# Nanobody design against a YlxR domain-containing protein

The site on this YlxR domain-containing protein is mostly an exposed helix, with nonpolar side chains set among charged and polar ones. A binder has to cover the greasy surface while compensating any polar groups that it strips of water.

Target sequence: MKQKKTPMRKSLVSNEQFPKKDLLRIAYNKEGEISIDPSGKAHGRGAYIAILNKEAREAKKKRVFDRAFQTKIADEFYDELITYVEHLVARRELESATYSADLAPDYD

Starting nanobody (VHH) sequence: QLQLVESGGGLVQAGGSLRLSCTASGSAYVMGWFRQGPGKEREFVAYITVLLGEIYYADSVKGRFTISRDNAKNTLYLQMNSLKSEDTAVYYCAAVPSGPNLRVVWGKGTRVTVSS

In silico complex, binder last:
């Protein structure tokens, strides 16, 4: 089976490109509603940040979505985003914990 | 710091069932089960996220194992049905604690032996 290339997108915070799987989509629809869009299926304009705690915190500090969507975005949304990204980072940390010499129990 | 205590391991015949438990001493973003068979690397089995309740299984156990959590008891469960000899392993509870330290915390493990 032929391997399909993952689309690349630029992080709104870092301006670096990442595979789409390493990014979180934020959607802004025609009704003026902003949402966290992990499936990538929400209608509207999309903007991406990398799934890194620092990116979510910097997004709030710099108010990157206010500029991208040309509107005031509530602080509550940015706080929700920070919490959601912490959740995703923790999930990824657990998923990557298949083996580590530093984390392995010292059993006999 | 977060502590995890597993229980419920034992000897069971192929085709049988067993339920593992893991009690946590504090809050976590995510909890899961890993296992290490004889001569093998530790491998992922399943996890559940605490905030969103999202569940994911390794392909090898999908349809046979069920992960769940009792929030009131702060206890993680693994119901293992249709057990096979290749399920023989030490099963470890794992969690990422809530807060700034995102290092995985491991339990001591509980042994499951599936006999033919």
């Amino acid at each position: 089976m032929k391997q399909k290339k993952t689309p690349m997108r630029k992080s709104l915070v870092s301006n670096e490109q990442f595979p789409k799987k390493d990014l979180l989509r934020i959607a802004y629809n025609k009704e003026g509603e902003i949402s966290i869009d992990p499936s990538g299926k929400a209608h509207g304009r999309g903007a991406y940040i990398a799934i890194l705690n620092k990116e979510a915190r910097e997004a709030k500090k710099k108010r990157v979505f206010d500029r991208a969507f040309q509107t005031k975005i509530a602080d509550e949304f940015y706080d929700e985003l920070i919490t959601y990204v912490e959740h995703l980072v923790a999930r990824r940390e657990l998923e990557s914990a298949t083996y580590s010499a530093d984390l392995a129990p010292d059993y006999d | 710091q977060l502590q995890l205590v597993e229980s419920g391991g034992g000897l069971v015949q192929a085709g049988g069932s067993l339920r593992l438990s893991c009690t946590a001493s504090g809050s976590a973003y995510v909890m899961g089960w890993f296992r290490q068979g004889p001569g093998k690397e530790r491998e992922f089995v399943a996890y559940i996220t605490v905030l969103l309740g999202e569940i994911y299984y390794a392909d090898s156990v999908k349809g046979r194992f069920t992960i769940s959590r009792d929030n009131a008891k702060n206890t993680l469960y693994l119901q293992m049905n249709s057990l096979k000899s290749e399920d023989t392993a030490v099963y470890y509870c794992a969690a990422v604690p809530s807060g700034p330290n995102l290092r995985v915390v491991w339990g001591k493990g509980t042994r499951v032996t599936v006999s033919s």

All structures and binding effects described here are computed predictions, and none has been measured. Residues are numbered sequentially along each chain, not by an antibody scheme.

## 1. Ala94 to Met and Ala95 to Trp

Both binder alanines only graze target Leu94. With the two enlarged, the design is predicted to bind far worse than the start and is set aside. No reliable pose emerges. The added bulk may disturb the nanobody's core or its fit against the helix, though neither mutation can be blamed alone.

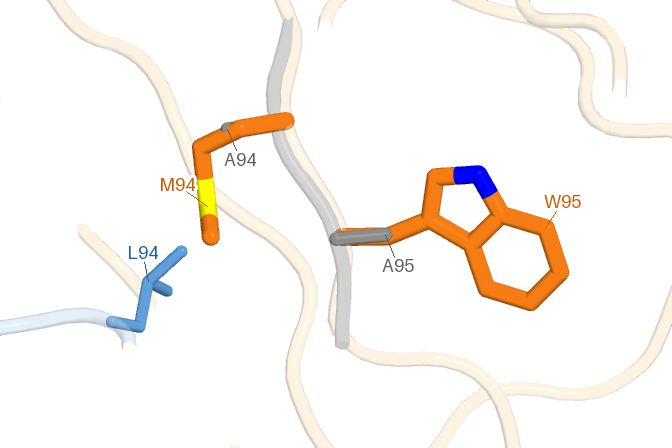
Ala94 to Met and Ala95 to Trp near target Leu94, overlaid on the earlier pose, with old side chains gray, new ones orange and target residues blue. Each close-up shows one of several predicted models, with close polar atoms joined by dashes; the text counts only contacts that most of the models share.

## 2. Glu54 to Gly

Binder Glu54 forms a salt bridge with target Arg91. Predicted binding is worse with glycine, so the start remains the best design so far. The variant cannot be placed with confidence, but the loss of a negative charge beside the arginine is a plausible cause.

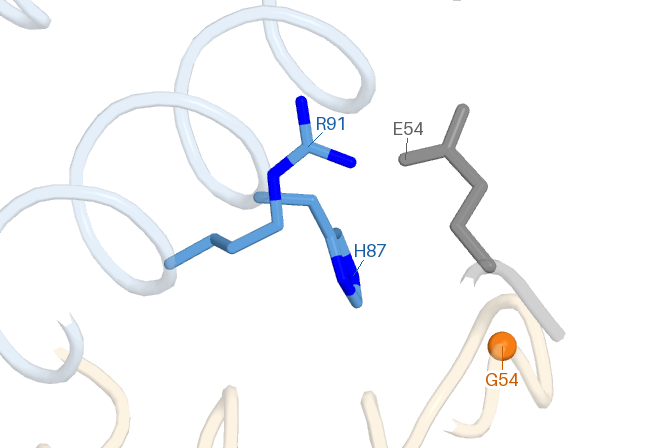
Glu54 to Gly, with target His87 and Arg91.

## 3. Leu102 to Pro

Leu102, in the binder's CDR3 loop, rests against target Val89. The proline design is predicted to bind far better and is carried forward. Pro102 touches both Val89 and Glu93 of the target. Hydrogen bonds also appear from binder Tyr47 to target Arg91 and from the binder's Pro100 backbone to target Asn53. Proline restricts backbone rotation, so it may hold the loop in a shape that suits the site.

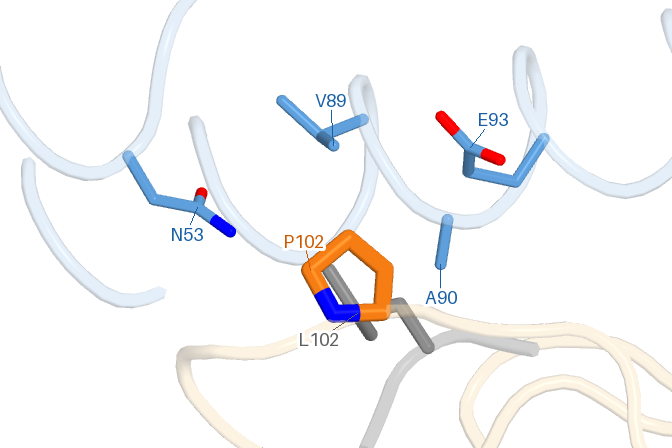
Leu102 to Pro, with target Asn53, Val89, Ala90 and Glu93.

## 4. Leu52 to Ile

In the best design so far, binder Leu52 has no lasting contact with the target. Isoleucine leaves predicted binding about the same and is not kept. It finds no steady partner either, which probably explains the indifference, although binder Tyr47 loses its hydrogen bond to target Arg91.

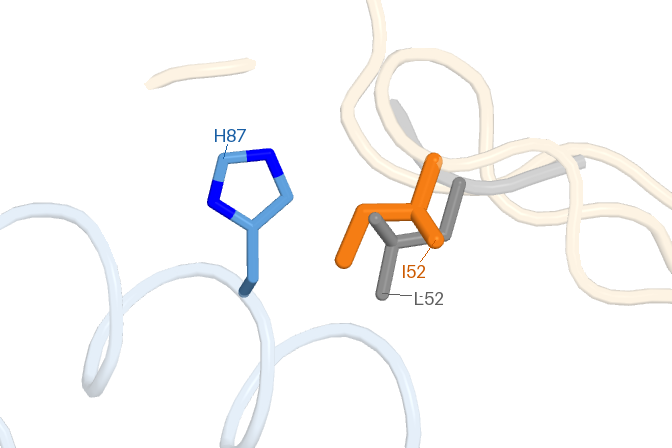
Leu52 to Ile, with target His87.

## 5. Pro102 to His

Binder Pro102 lies against target Val89 and Glu93. The histidine design is predicted to bind far worse, so proline stays. His102 still touches Val89 and hydrogen-bonds to target Asn53, but the Glu93 contact goes, as does the bond from binder Pro100 to Asn53. A new polar contact apparently cannot replace the loop shape that proline supports.

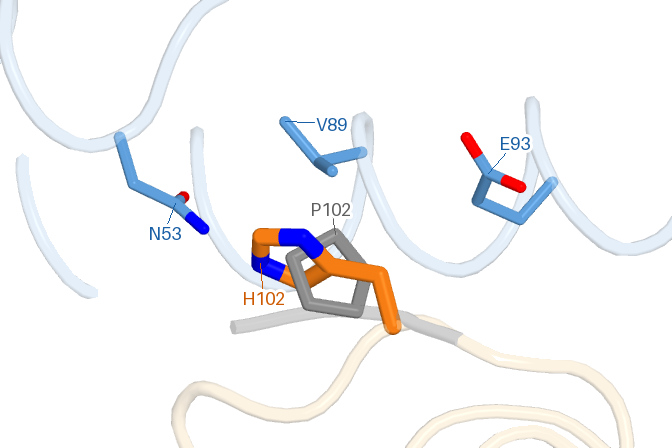
Pro102 to His, with target Asn53, Val89 and Glu93.

## 6. Thr49 to Asp and Leu52 to Tyr

Binder Thr49 only brushes target Arg91, and binder Leu52 has no steady partner. Together the mutations are predicted to give better binding, and both are kept. Asp49 forms a salt bridge with target Arg91 and a hydrogen bond to target His87, while Tyr52 lies against target Tyr84 and His87.

Arg91 gives up its salt bridge to binder Glu54 and its hydrogen bond to binder Tyr47, but gains packing from binder Val30 and Glu54. The benefit may come from charge pairing, aromatic packing or both.

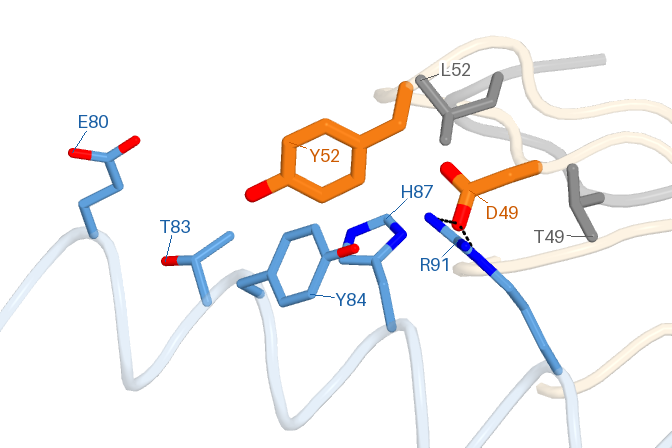
Thr49 to Asp and Leu52 to Tyr, with target Tyr84, His87 and Arg91.

## 7. Glu54 to Asp

Binder Glu54 now leans on target Arg91 without a salt bridge. Shortening it makes little difference to predicted binding, and glutamate is retained. Asp54 does form the bridge, but with binder Asp49 already paired to that arginine, another acidic partner may add little.

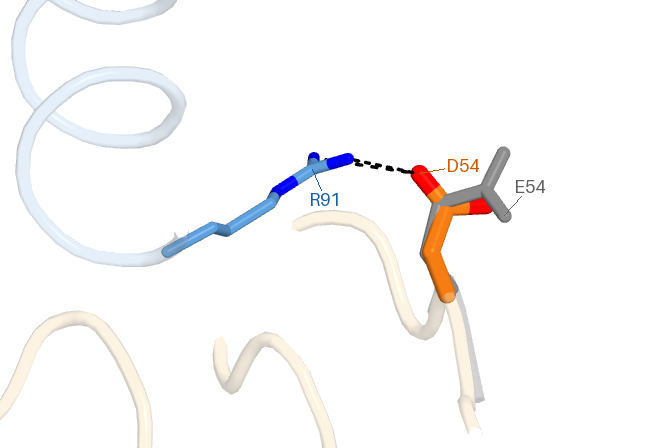
Glu54 to Asp, with target Arg91.

## 8. Asp49 to Ile and Tyr52 to Phe

Binder Asp49 bonds with target His87 and Arg91, and binder Tyr52 covers target Tyr84 and His87. This design is predicted to bind worse and is dropped. Phe52 preserves the ring contacts, whereas Ile49 hardly reaches either former partner. Binder Tyr47 and Tyr56 hydrogen-bond to Arg91 instead. Loss of the carboxylate is the likelier cause, although the mutations are not tested separately.

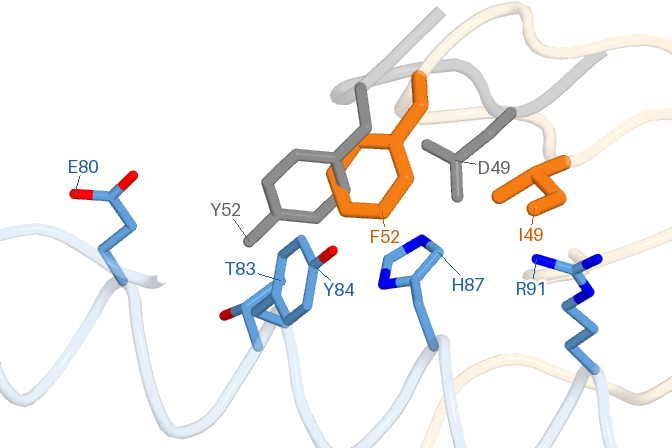
Asp49 to Ile and Tyr52 to Phe, with target Tyr84, His87 and Arg91.

## 9. Val30 to Asp

Binder Val30 nestles among target Ala90, Arg91 and Leu94. Far worse binding is predicted with aspartate, so valine stays. There is no trustworthy pose to inspect. Burying a charge against alanine and leucine probably costs more than the nearby arginine can repay.

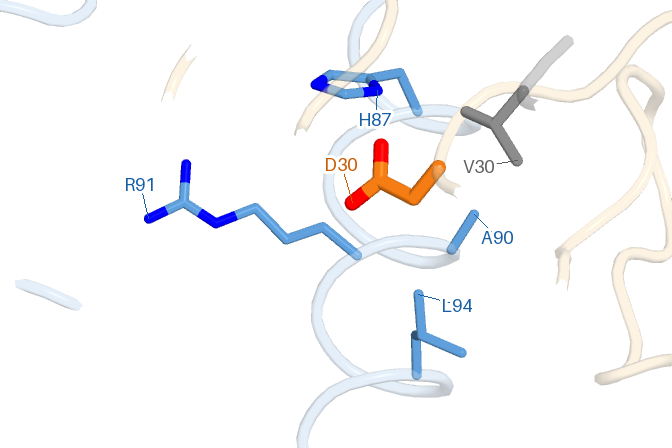
Val30 to Asp, with target His87, Ala90, Arg91 and Leu94.

## 10. Ala94 to Gly

Binder Ala94 makes only glancing contact with target Leu94. The glycine design is predicted to bind about as well and is not adopted. That contact stays marginal, suggesting that the methyl group contributes little. Elsewhere, target Glu95 gains packing from binder Tyr56 and loses its hydrogen bond to binder Tyr47, while binder Val96 leaves target Glu93.

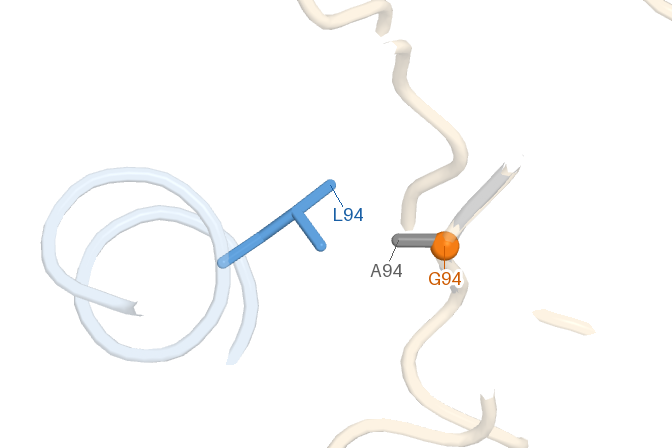
Ala94 to Gly near target Leu94, with the old binder overlaid on the new pose.

## 11. Arg103 to Lys

Binder Arg103 just reaches target Glu93. Predicted binding is essentially unchanged with lysine, and arginine remains. Lys103 has no stable partner, and binder Val96 loses contact with Glu93. The position seems too peripheral for this swap to matter.

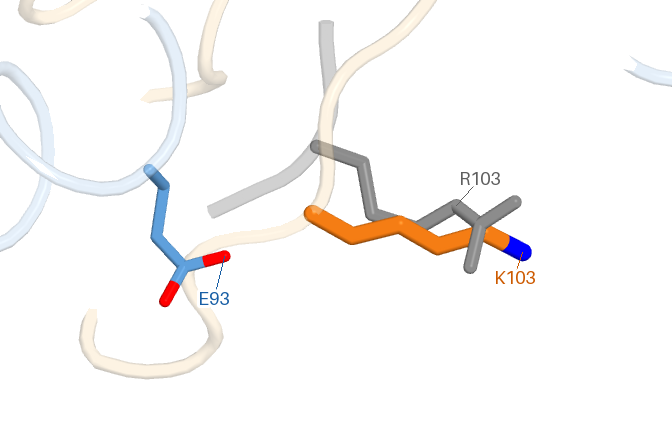
Arg103 to Lys, with target Glu93.

## 12. Val30 to Tyr and Pro102 to Glu

Binder Val30 contacts target Ala90, Arg91 and Leu94, while binder Pro102 sits on target Val89. The double mutant is predicted to bind worse, and neither mutation is kept. Tyr30 retains valine's partners and hydrogen-bonds to target His87, but Glu102 only skims target Glu93.

The pose shifts: CDR3 gains contacts with target Asn53 and Glu93, while binder Tyr47 loses its packing against target Arg91 and Glu95, and binder Asp49 against His87. A bulky ring, a looser loop or both may displace the nanobody.

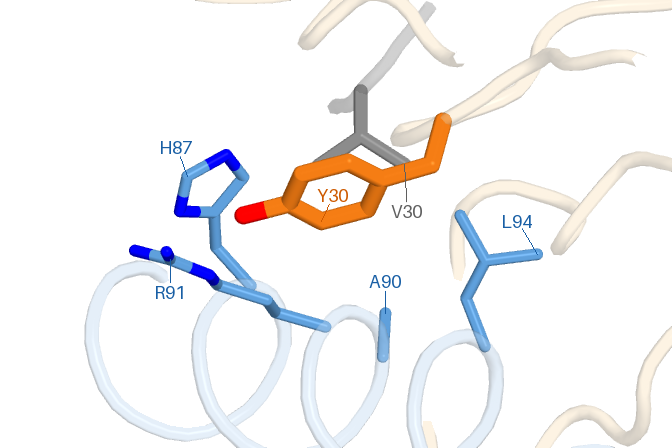
Val30 to Tyr, with target His87, Ala90, Arg91 and Leu94.

## 13. Tyr29 to Phe and Tyr47 to Phe

Binder Tyr29 and Tyr47 lie along the helix and hydrogen-bond to target Glu86 and Glu95, respectively. Removing both hydroxyls leaves predicted binding about level, and the tyrosines stay. Those bonds disappear, but Phe29 still covers target Glu86, His87 and Ala90 and adds a backbone hydrogen bond to His87. Phe47 still covers target Arg91, Leu94 and Glu95. The rings appear to matter more than their hydroxyls.

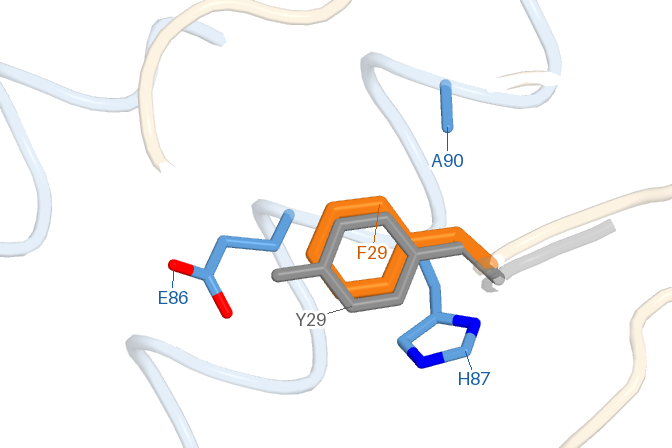
Tyr29 to Phe, with target Glu86, His87 and Ala90.

## 14. Pro100 to Leu

Binder Pro100 makes faint contact with target Asn53. With leucine, the nanobody is predicted to bind better and becomes the best design so far. Leu100 has no steady target partner. The backbone of binder Tyr29 gains a hydrogen bond to target His87, and binder Pro102 loses contact with target Val89. These contacts do not clearly explain the gain.

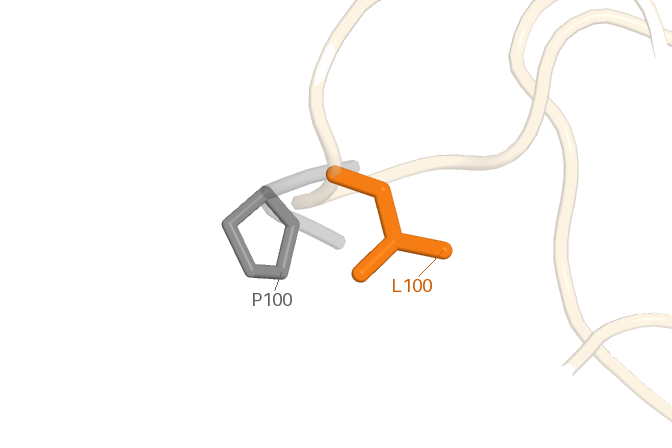
Pro100 to Leu, with no target residue close enough to be drawn.

## 15. Tyr29 to Lys and Val30 to Tyr

Binder Tyr29 covers target Glu86, His87 and Ala90, and binder Val30 meets target Ala90, Arg91 and Leu94. Changing both is predicted to make binding far worse, and the design is discarded. It has no dependable pose. Losing one ring while crowding the adjacent position may spoil the fit, but the two effects cannot be separated.

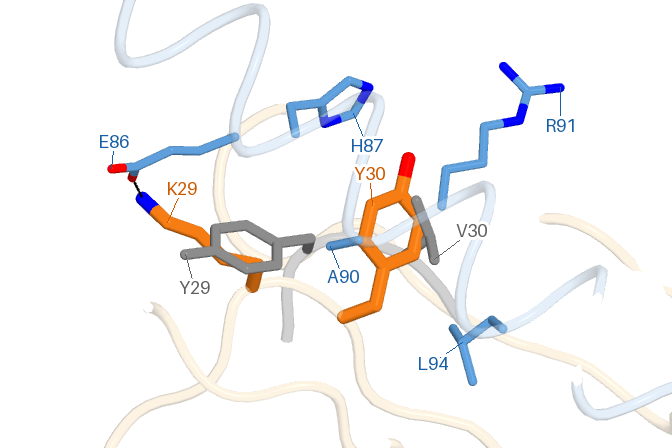
Tyr29 to Lys and Val30 to Tyr, with target Glu86, His87, Ala90, Arg91 and Leu94.

## 16. Arg103 to Pro

Binder Arg103 now lightly touches target Asp106 and Tyr107. The proline design is predicted to bind about the same and is not carried forward. Pro103 settles against target Glu93, to no evident benefit. As with lysine, the position appears tolerant.

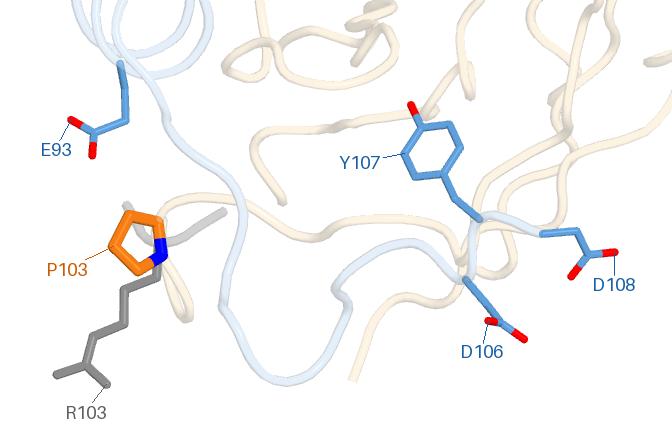
Arg103 to Pro, with target Glu93, Asp106, Tyr107 and Asp108.

## What the target wants from a binder

Design 14 is the best overall and is predicted to bind far better than the start, with a confidently modelled interface. It carries Thr49 to Asp, Leu52 to Tyr, Pro100 to Leu and Leu102 to Pro.

Final sequence: QLQLVESGGGLVQAGGSLRLSCTASGSAYVMGWFRQGPGKEREFVAYIDVLYGEIYYADSVKGRFTISRDNAKNTLYLQMNSLKSEDTAVYYCAAVPSGLNPRVVWGKGTRVTVSS

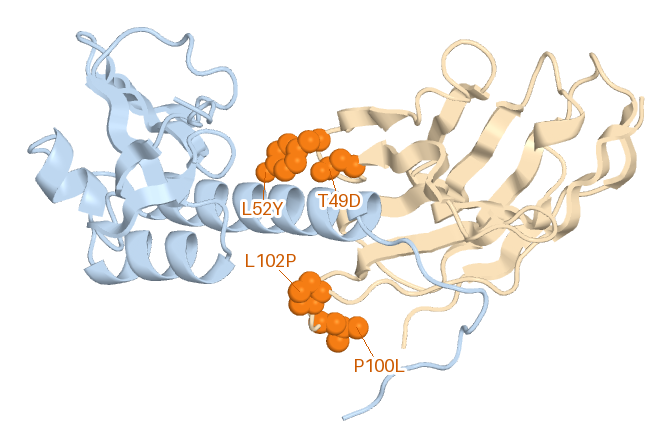
The final complex, with the target pale blue, the binder pale orange and side chains that differ from the start as orange spheres.

The predictions favor a nonpolar surface around target Ala90, Leu94 and Ala97, supplied by binder Val30, Phe34, Val96, Val104 and Trp106. Of these, only position 30 is varied, and compact valine fares best. Aromatic rings at binder positions 29 and 47 flank this patch, with tyrosine and phenylalanine about equal.

Around target Tyr84, His87 and Arg91, the favored combination is an acid at binder position 49 with an aromatic ring at 52. An acid at 54 also seems useful, at least when 49 lacks one. In CDR3, the predictions prefer proline at 102 and leucine at 100, possibly for their effect on loop shape, while 103 accepts varied side chains.

The predictions argue against placing a charge or a large ring at binder position 30, enlarging positions 94 and 95 together, replacing binder Pro102, or leaving target Arg91 without an acidic partner.